# Side-chain swaps in a nanobody against Death-on-curing protein

The starting design was a 118-residue nanobody (VHH) modelled against a Death-on-curing protein from Actinomycetota.

Target sequence: MTDQVDYLDLDDVLACARAALGRPPQVRDWGLIASALARPRASALGNEAYPDVVTKAAALLSSLITNRALVDGNKRTALVATRLFLGLNGVPVVASDDEKFDLVLDIAEGRLRSAAEVADRLRPLTRSARQRPVAVP

Starting nanobody: DVQLVESGGGLVQPGGSLRLSCVASGFTLNYYHMGWVRQAPGKGLEWVSEIINESRLLYADSVKGRFAISRDNAKNTLYLQMNRLKPEDTAVYYCARGEISNLPSFYAGQGTQVTVSS

Predicted complex (target, then binder):
Amino acid sequence: MTDQVDYLDLDDVLACARAALGRPPQVRDWGLIASALARPRASALGNEAYPDVVTKAAALLSSLITNRALVDGNKRTALVATRLFLGLNGVPVVASDDEKFDLVLDIAEGRLRSAAEVADRLRPLTRSARQRPVAVP
Amino acid sequence: DVQLVESGGGLVQPGGSLRLSCVASGFTLNYYHMGWVRQAPGKGLEWVSEIINESRLLYADSVKGRFAISRDNAKNTLYLQMNRLKPEDTAVYYCARGEISNLPSFYAGQGTQVTVSS
């Protein structure tokens, strides 16, 4: 049961896209953004398709990568949005750039096809770390 | 050139208030996740607050309810309103631009000193 999950909305995803691109995103298909945002809440016959926060994050990540709702920056936006979603729900991401790149590439190229497969890869990258990565000039 | 210039620090008694400002140049502040980090004497950097968008403001547990992050996009300026200050809030406060995979590295300014002391 996932009471009190803080789900992302359209403004959240657009903010993530702006951050990923350093400029306003160009949206190819607004319905595909809406579809990706709805997927973590998916249910059938009263049962949630993605019952825990990490599996919900996996559904969001894979949908944003594969739906390709933006003209560009879909992969980067998906990473930023997934990190935000997990962080808001108390599950911080602690992953190297290589680990994030490998996960995104495997999803984009079809090597991970289900939310469960993506969740299995995502779960070890989530730690109870209390510090965010910070680079100081 | 990307620059962040913090100001508004100072000496204040416990229970007092300060408002920090951070003027950004070389980029449009609204296009990035912006935040505040701090470094207490002899300690590492601690994330304090982050603004994702106007409806999504994030705070460390130690400052929730006391600090408020905001920005003025017309002035390209980020703010941190600090209320009910405690001695443990004593630190150098840095304005920070968050970065994600495949983007320029994280930037911070020179910092502004906040000292809370009776």

Residues are numbered sequentially along each chain, not by an antibody scheme. Every structure and every effect on binding was a computational prediction, and none was measured.

The nanobody sat across target helices and their neighbouring loops. Its Tyr31, Tyr32 and His33 covered the target stretch from Cys16 to Pro24, while its Ile100, Ile52 and Leu58 met target Val80, Leu84 and Leu88, respectively. Binder Asn53 and Arg56 faced an acidic patch around target Asp12. Binder Leu45, Glu50, Phe106 and Ala108 lay along the target's C-terminal tail.

## 1. N30E/S101F/N102D

With N30E/S101F/N102D, the modelled complex seemed far more tightly bound than the start. Binder Asn102 had lacked a stable partner, whereas Asp102 formed a salt bridge with target Arg83. Ser101 had only grazed the target, and in the shifted pose Phe101 rested on target Gly87, whose lack of a side chain can let a ring approach closely. Position 30 still just brushed target Arg18.

The charge pair and ring packing were plausible contributors, though this candidate could not separate them. It became the incumbent, carrying all three swaps forward.

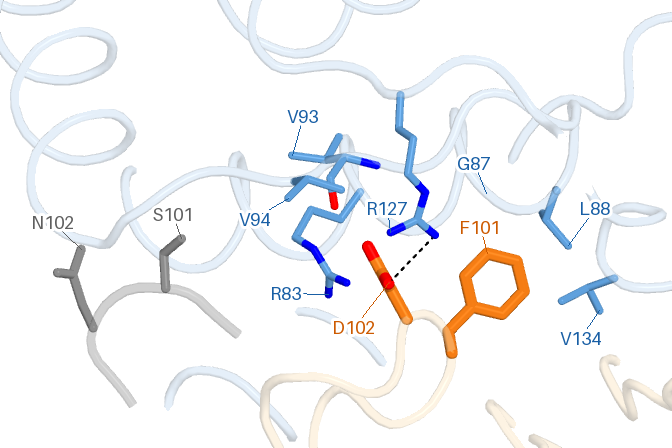
N102D and S101F near target Arg83, Gly87 and Leu88, with the old binder laid onto the new pose, old side chains in gray, new ones in orange and target residues in blue. These views use one predicted model apiece and draw its polar contacts as dashes; the text counts only contacts that most of the models share.

## 2. R56L

The R56L candidate's predicted engagement with the target faded sharply. Binder Arg56 had formed salt bridges with target Asp6 and Asp12, hydrogen-bonded to the backbone of target Tyr7 and leaned on target Leu88. Leucine offers neither charge nor side-chain hydrogen bonds, which probably explained the loss, although the candidate could not be placed reliably on the target. Arg56 stayed.

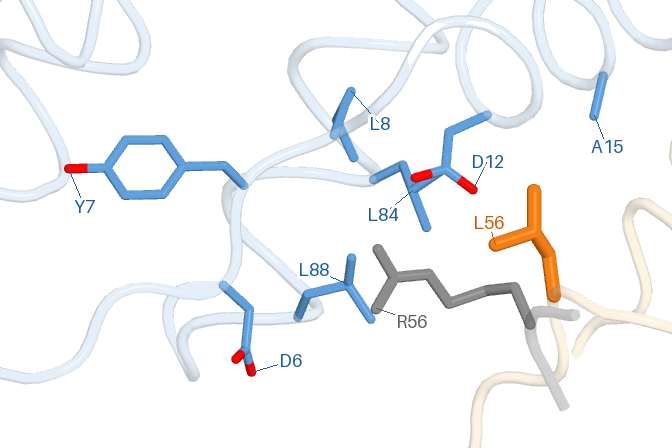
R56L beside target Asp6, Tyr7, Asp12 and Leu88.

## 3. L58N

We estimated computationally that L58N greatly diminished binding. Binder Leu58 had made a hydrophobic contact with target Leu88, and with asparagine no trustworthy pose emerged. The two side chains are similar in size, so the polar amide was probably a poor partner for this nonpolar spot. The incumbent was kept.

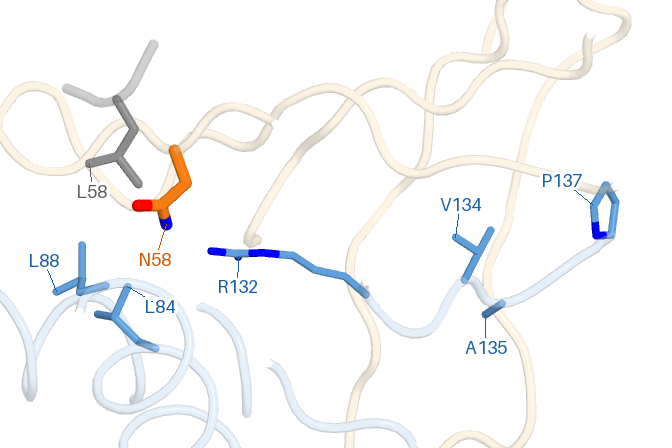
L58N near target Leu84, Leu88 and Val134.

## 4. I52F

The binder carrying I52F was predicted to underperform the incumbent by a wide margin. Its Ile52 had nestled against target Leu84, but the position of Phe52 remained uncertain. Since both residues are hydrophobic, the likelier problem was a ring too bulky for the space. Ile52 was retained.

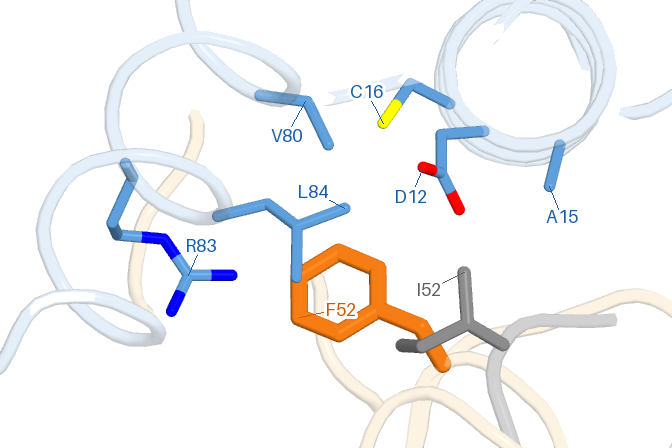
I52F among target Ala15, Cys16, Val80 and Leu84.

## 5. Y31G

Our calculations indicated that Y31G strongly disfavored complex formation. Binder Tyr31 had lain against target Arg18, Gly22, Arg23 and Pro24, with a backbone-to-backbone hydrogen bond to target Ala19. The glycine candidate found no dependable placement. Removing the ring presumably cost that broad packing and may also have loosened the loop. The swap was dropped.

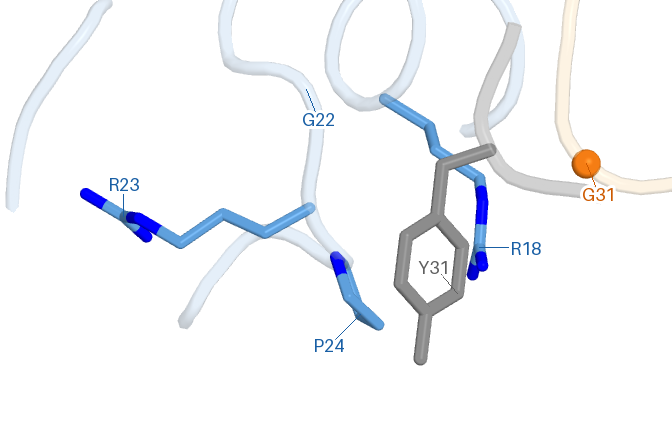
Y31G next to target Arg18, Gly22, Arg23 and Pro24.

## 6. Y31F

When Y31F was introduced, binding was predicted to weaken. Binder Phe31 kept the same packing partners and the backbone bond to target Ala19, consistent with a milder loss than glycine caused. The pose moved, and binder Glu99 stopped resting on target Arg83. No contact specific to the hydroxyl was evident, so the preference for tyrosine was not clearly explained. Tyr31 stayed.

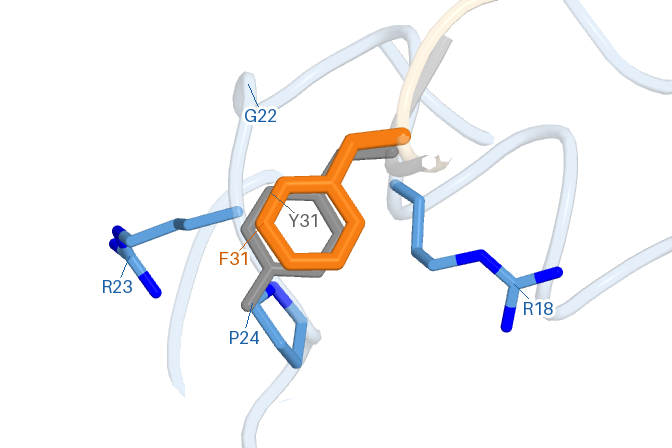
Y31F with target Arg18, Gly22, Arg23 and Pro24.

## 7. E30Y/N53T/F101S

With E30Y/N53T/F101S, the modelled complex seemed far more loosely bound. Binder Tyr30 gained packing and a hydrogen bond with target Arg18. However, Thr53 lost the hydrogen bonds that Asn53 had made to target Asp12 and the Asp11 backbone, keeping only its packing on Asp11. Ser101 gave up the contact with target Gly87, and the altered pose brought binder Arg71 near the likewise positive target Arg18.

Together these costs apparently outweighed the new contacts at position 30. None of the swaps was kept.

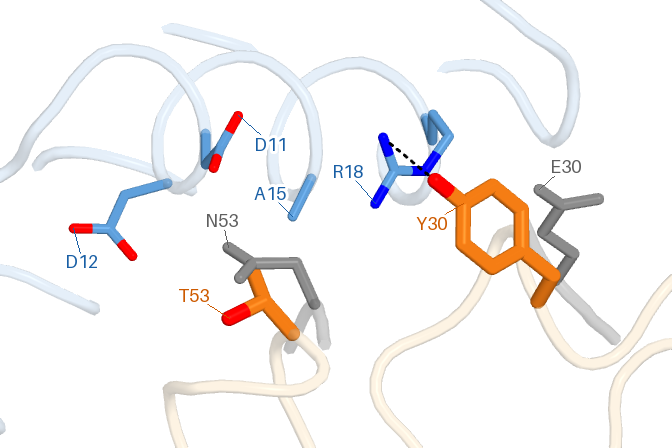
N53T and E30Y near target Asp11, Asp12, Ala15 and Arg18.

## 8. F101L

The F101L candidate's computed engagement with the target remained about steady. Binder Leu101 found no lasting contact to replace that of the ring with target Gly87. The pose shifted, and binder Glu99 lost its packing against target Arg83. Neither contact therefore appeared essential. With nothing gained, the incumbent kept Phe101.

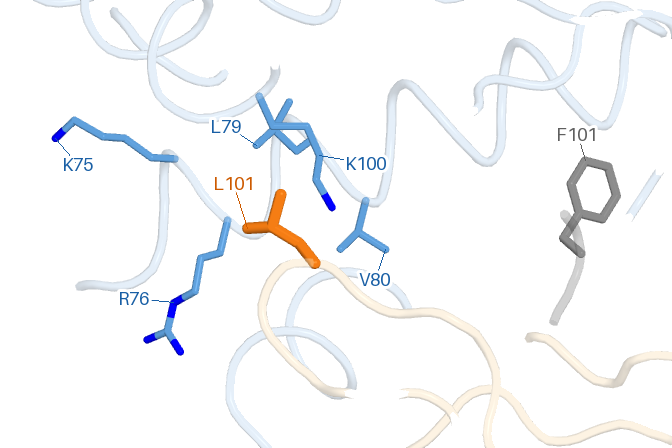
F101L, with the old binder laid onto the new pose, near target Lys75, Arg76, Leu79 and Val80.

## 9. L58M

Our modelling estimated that L58M diminished binding. Binder Met58 still reached target Leu88, though the nanobody settled differently. The contacts alone did not explain the drop, but a flexible, unbranched chain may have fitted less snugly than leucine. Leu58 was retained.

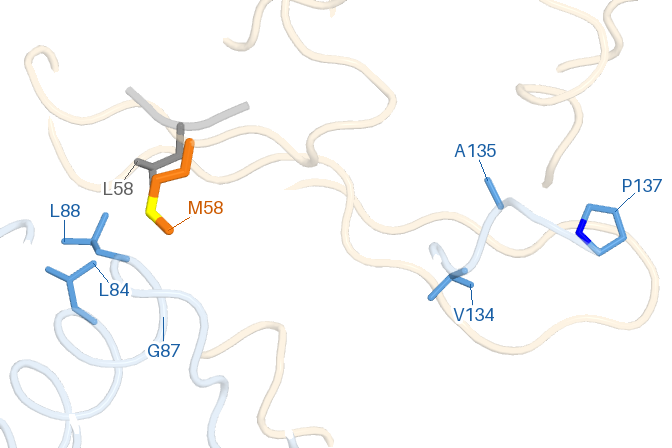
L58M near target Leu84, Gly87 and Leu88.

## 10. H33F

The binder carrying H33F was predicted to outperform the incumbent in binding the target. Its His33 had touched target Ala15, Cys16 and Ala19 and hydrogen-bonded to the Ala15 backbone. Phe33 gave up that bond, kept the packing and extended it to target Val80. As the pose adjusted, binder Arg56 added packing against target Asp12, and binder Ile100 against target Leu84.

This nonpolar patch seemed to reward a larger hydrophobic ring more than a hydrogen bond. The candidate became the incumbent, adding H33F to N30E/S101F/N102D.

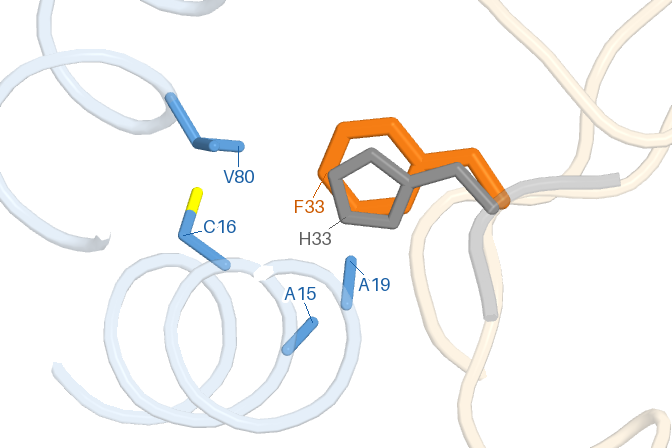
H33F among target Ala15, Cys16, Ala19 and Val80.

## 11. L58G

Calculations indicated that L58G heavily disfavored complex formation. Without a side chain, binder position 58 no longer reached target Leu88. The pose changed, and binder Asn53 lost its contacts with target Asp11, as did binder Glu99 its packing on target Arg83. Taken with the asparagine and methionine results, this suggested that leucine's shape and hydrophobicity helped seat the nanobody. The swap was dropped.

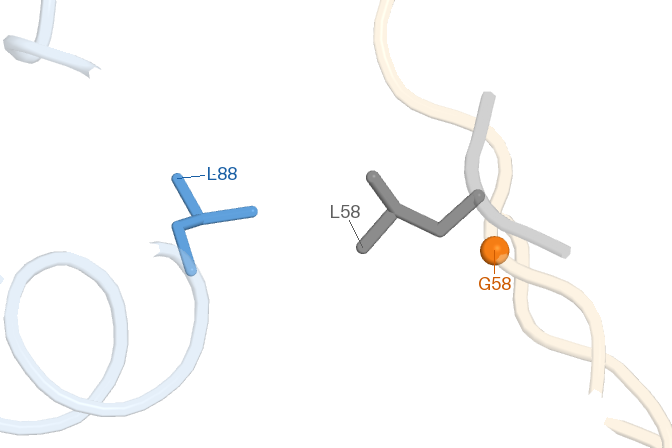
L58G opposite target Leu88.

## 12. Y32H

When Y32H was introduced, predicted binding stayed about the same. Binder Tyr32 had rested on target Gly22, whereas His32 only skimmed target Ala19 and Gly22. The packing of binder Glu99 on target Arg83 also lapsed. Position 32 appeared less demanding than its neighbour at 31, and the incumbent stood.

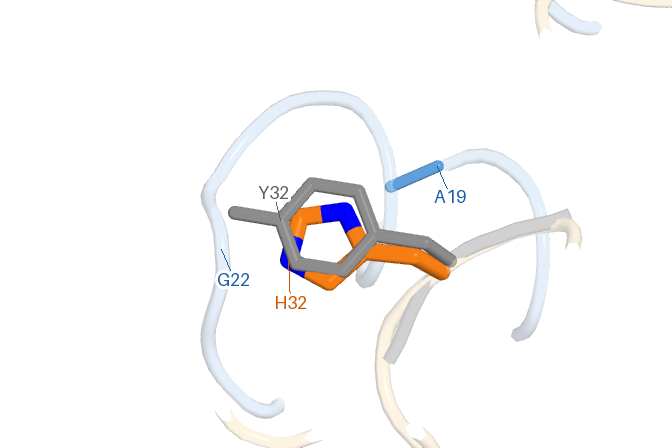
Y32H beside target Ala19 and Gly22.

## 13. E30D/N53E/I100V

With E30D/N53E/I100V, the computed complex seemed much more loosely bound. Binder Glu53 lay against target Asp11 and Ala15, but it lost asparagine's hydrogen bonds and put a negative charge near target Asp9, Asp11 and Asp12. The shorter Val100 fell away from target Leu84, while Asp30, like Glu30, had only glancing contact with target Arg18.

Repulsion at position 53 was a likely cause, though no swap was tested alone. All three were discarded.

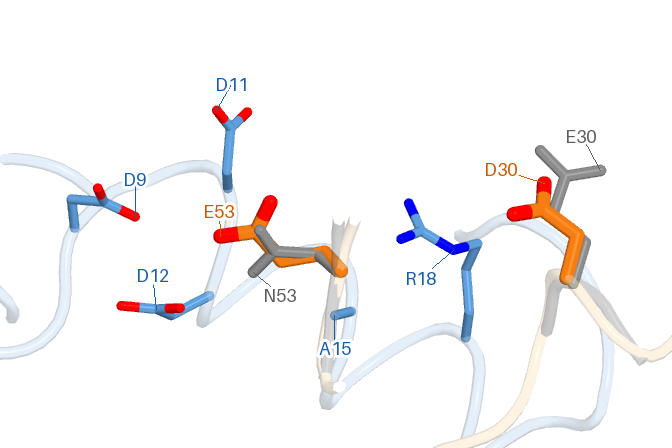
N53E and E30D near target Asp9, Asp11, Asp12 and Arg18.

## 14. F33L/F101N/D102G

The F33L/F101N/D102G candidate's predicted engagement faded steeply. Binder Leu33 held only target Ala19 from the patch that Phe33 had covered. Asn101 left target Gly87 and merely grazed target Arg76, and Gly102 lost the salt bridge to target Arg83. In the displaced pose, binder Tyr31 also parted from target Gly22, and binder Asn53 from target Asp11.

Packing and charge pairing disappeared together, so their shares of the loss were unknown. The incumbent was kept.

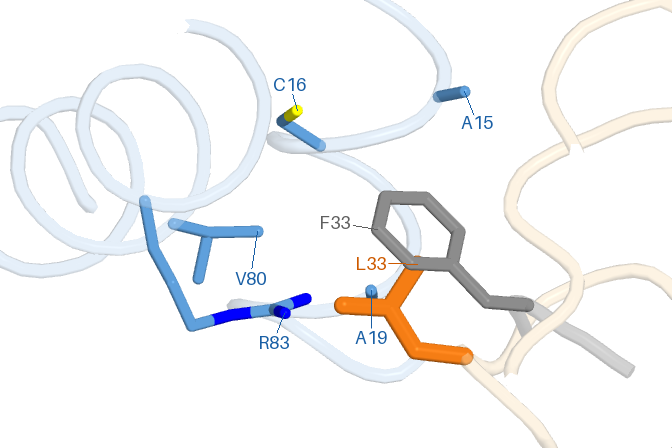
F33L among target Ala15, Cys16, Ala19, Val80 and Arg83.

## 15. Y31F/Y32T/I52V

Modelling estimated that Y31F/Y32T/I52V diminished binding. Binder Phe31 kept its packing but lost the backbone hydrogen bond to target Ala19. Thr32 no longer reached target Gly22, while Val52 still met target Leu84. Y31F alone had been unfavorable on an earlier incumbent and may have contributed here, leaving the effects of the other two swaps unresolved. None was carried forward.

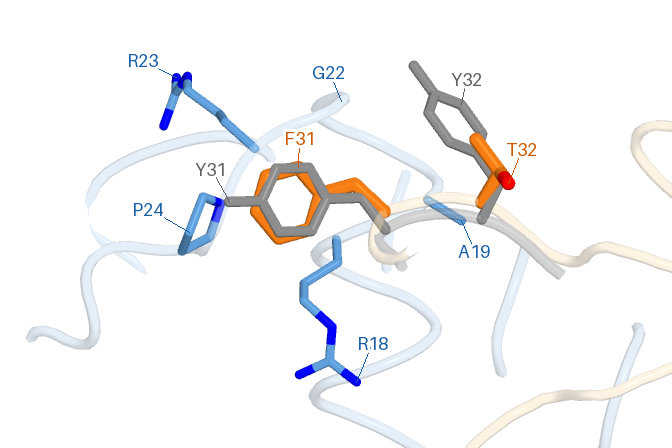
Y31F and Y32T near target Arg18, Ala19, Gly22, Arg23 and Pro24.

## The final design and what the target wants

The best design was candidate 10, which carried N30E/H33F/S101F/N102D. It was predicted to bind far better than the start, and its interface was modelled with confidence.

Final nanobody: DVQLVESGGGLVQPGGSLRLSCVASGFTLEYYFMGWVRQAPGKGLEWVSEIINESRLLYADSVKGRFAISRDNAKNTLYLQMNRLKPEDTAVYYCARGEIFDLPSFYAGQGTQVTVSS

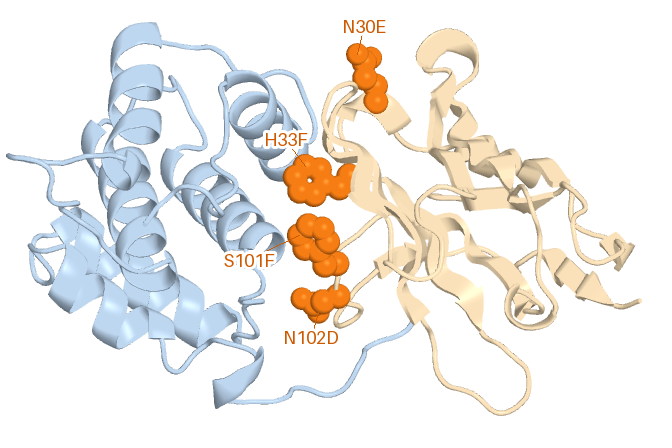
The whole final complex, with the target in pale blue, the binder in pale orange and the side chains that differ from the start as orange spheres.

The predictions favored a closely fitted hydrophobic centre. Binder Phe33 covered target Ala15, Cys16, Ala19 and Val80, binder Ile52 and Ile100 met target Leu84, and binder Leu58 met target Leu88. Beside this centre, tyrosine was preferred at binder position 31, against target Arg18 and the loop from Gly22 to Pro24.

They also favored complementary polar groups. The target's acidic patch was best served by positive Arg56 and neutral, hydrogen-bonding Asn53 on the binder, while target Arg83 paired with binder Glu99 and Asp102. Support for positions 53, 100 and 102 came only from combined swaps, and Glu99 was never varied. Binder positions 32 and 101 had some latitude, accepting histidine and leucine, respectively.

The predictions argued against removing the binder's charge at 56, stripping the ring or hydroxyl at 31, putting a bulky ring at 52, or replacing Leu58 with a polar residue, a more flexible chain or glycine. An acidic side chain at 53, facing the target's aspartates, was probably also one to avoid.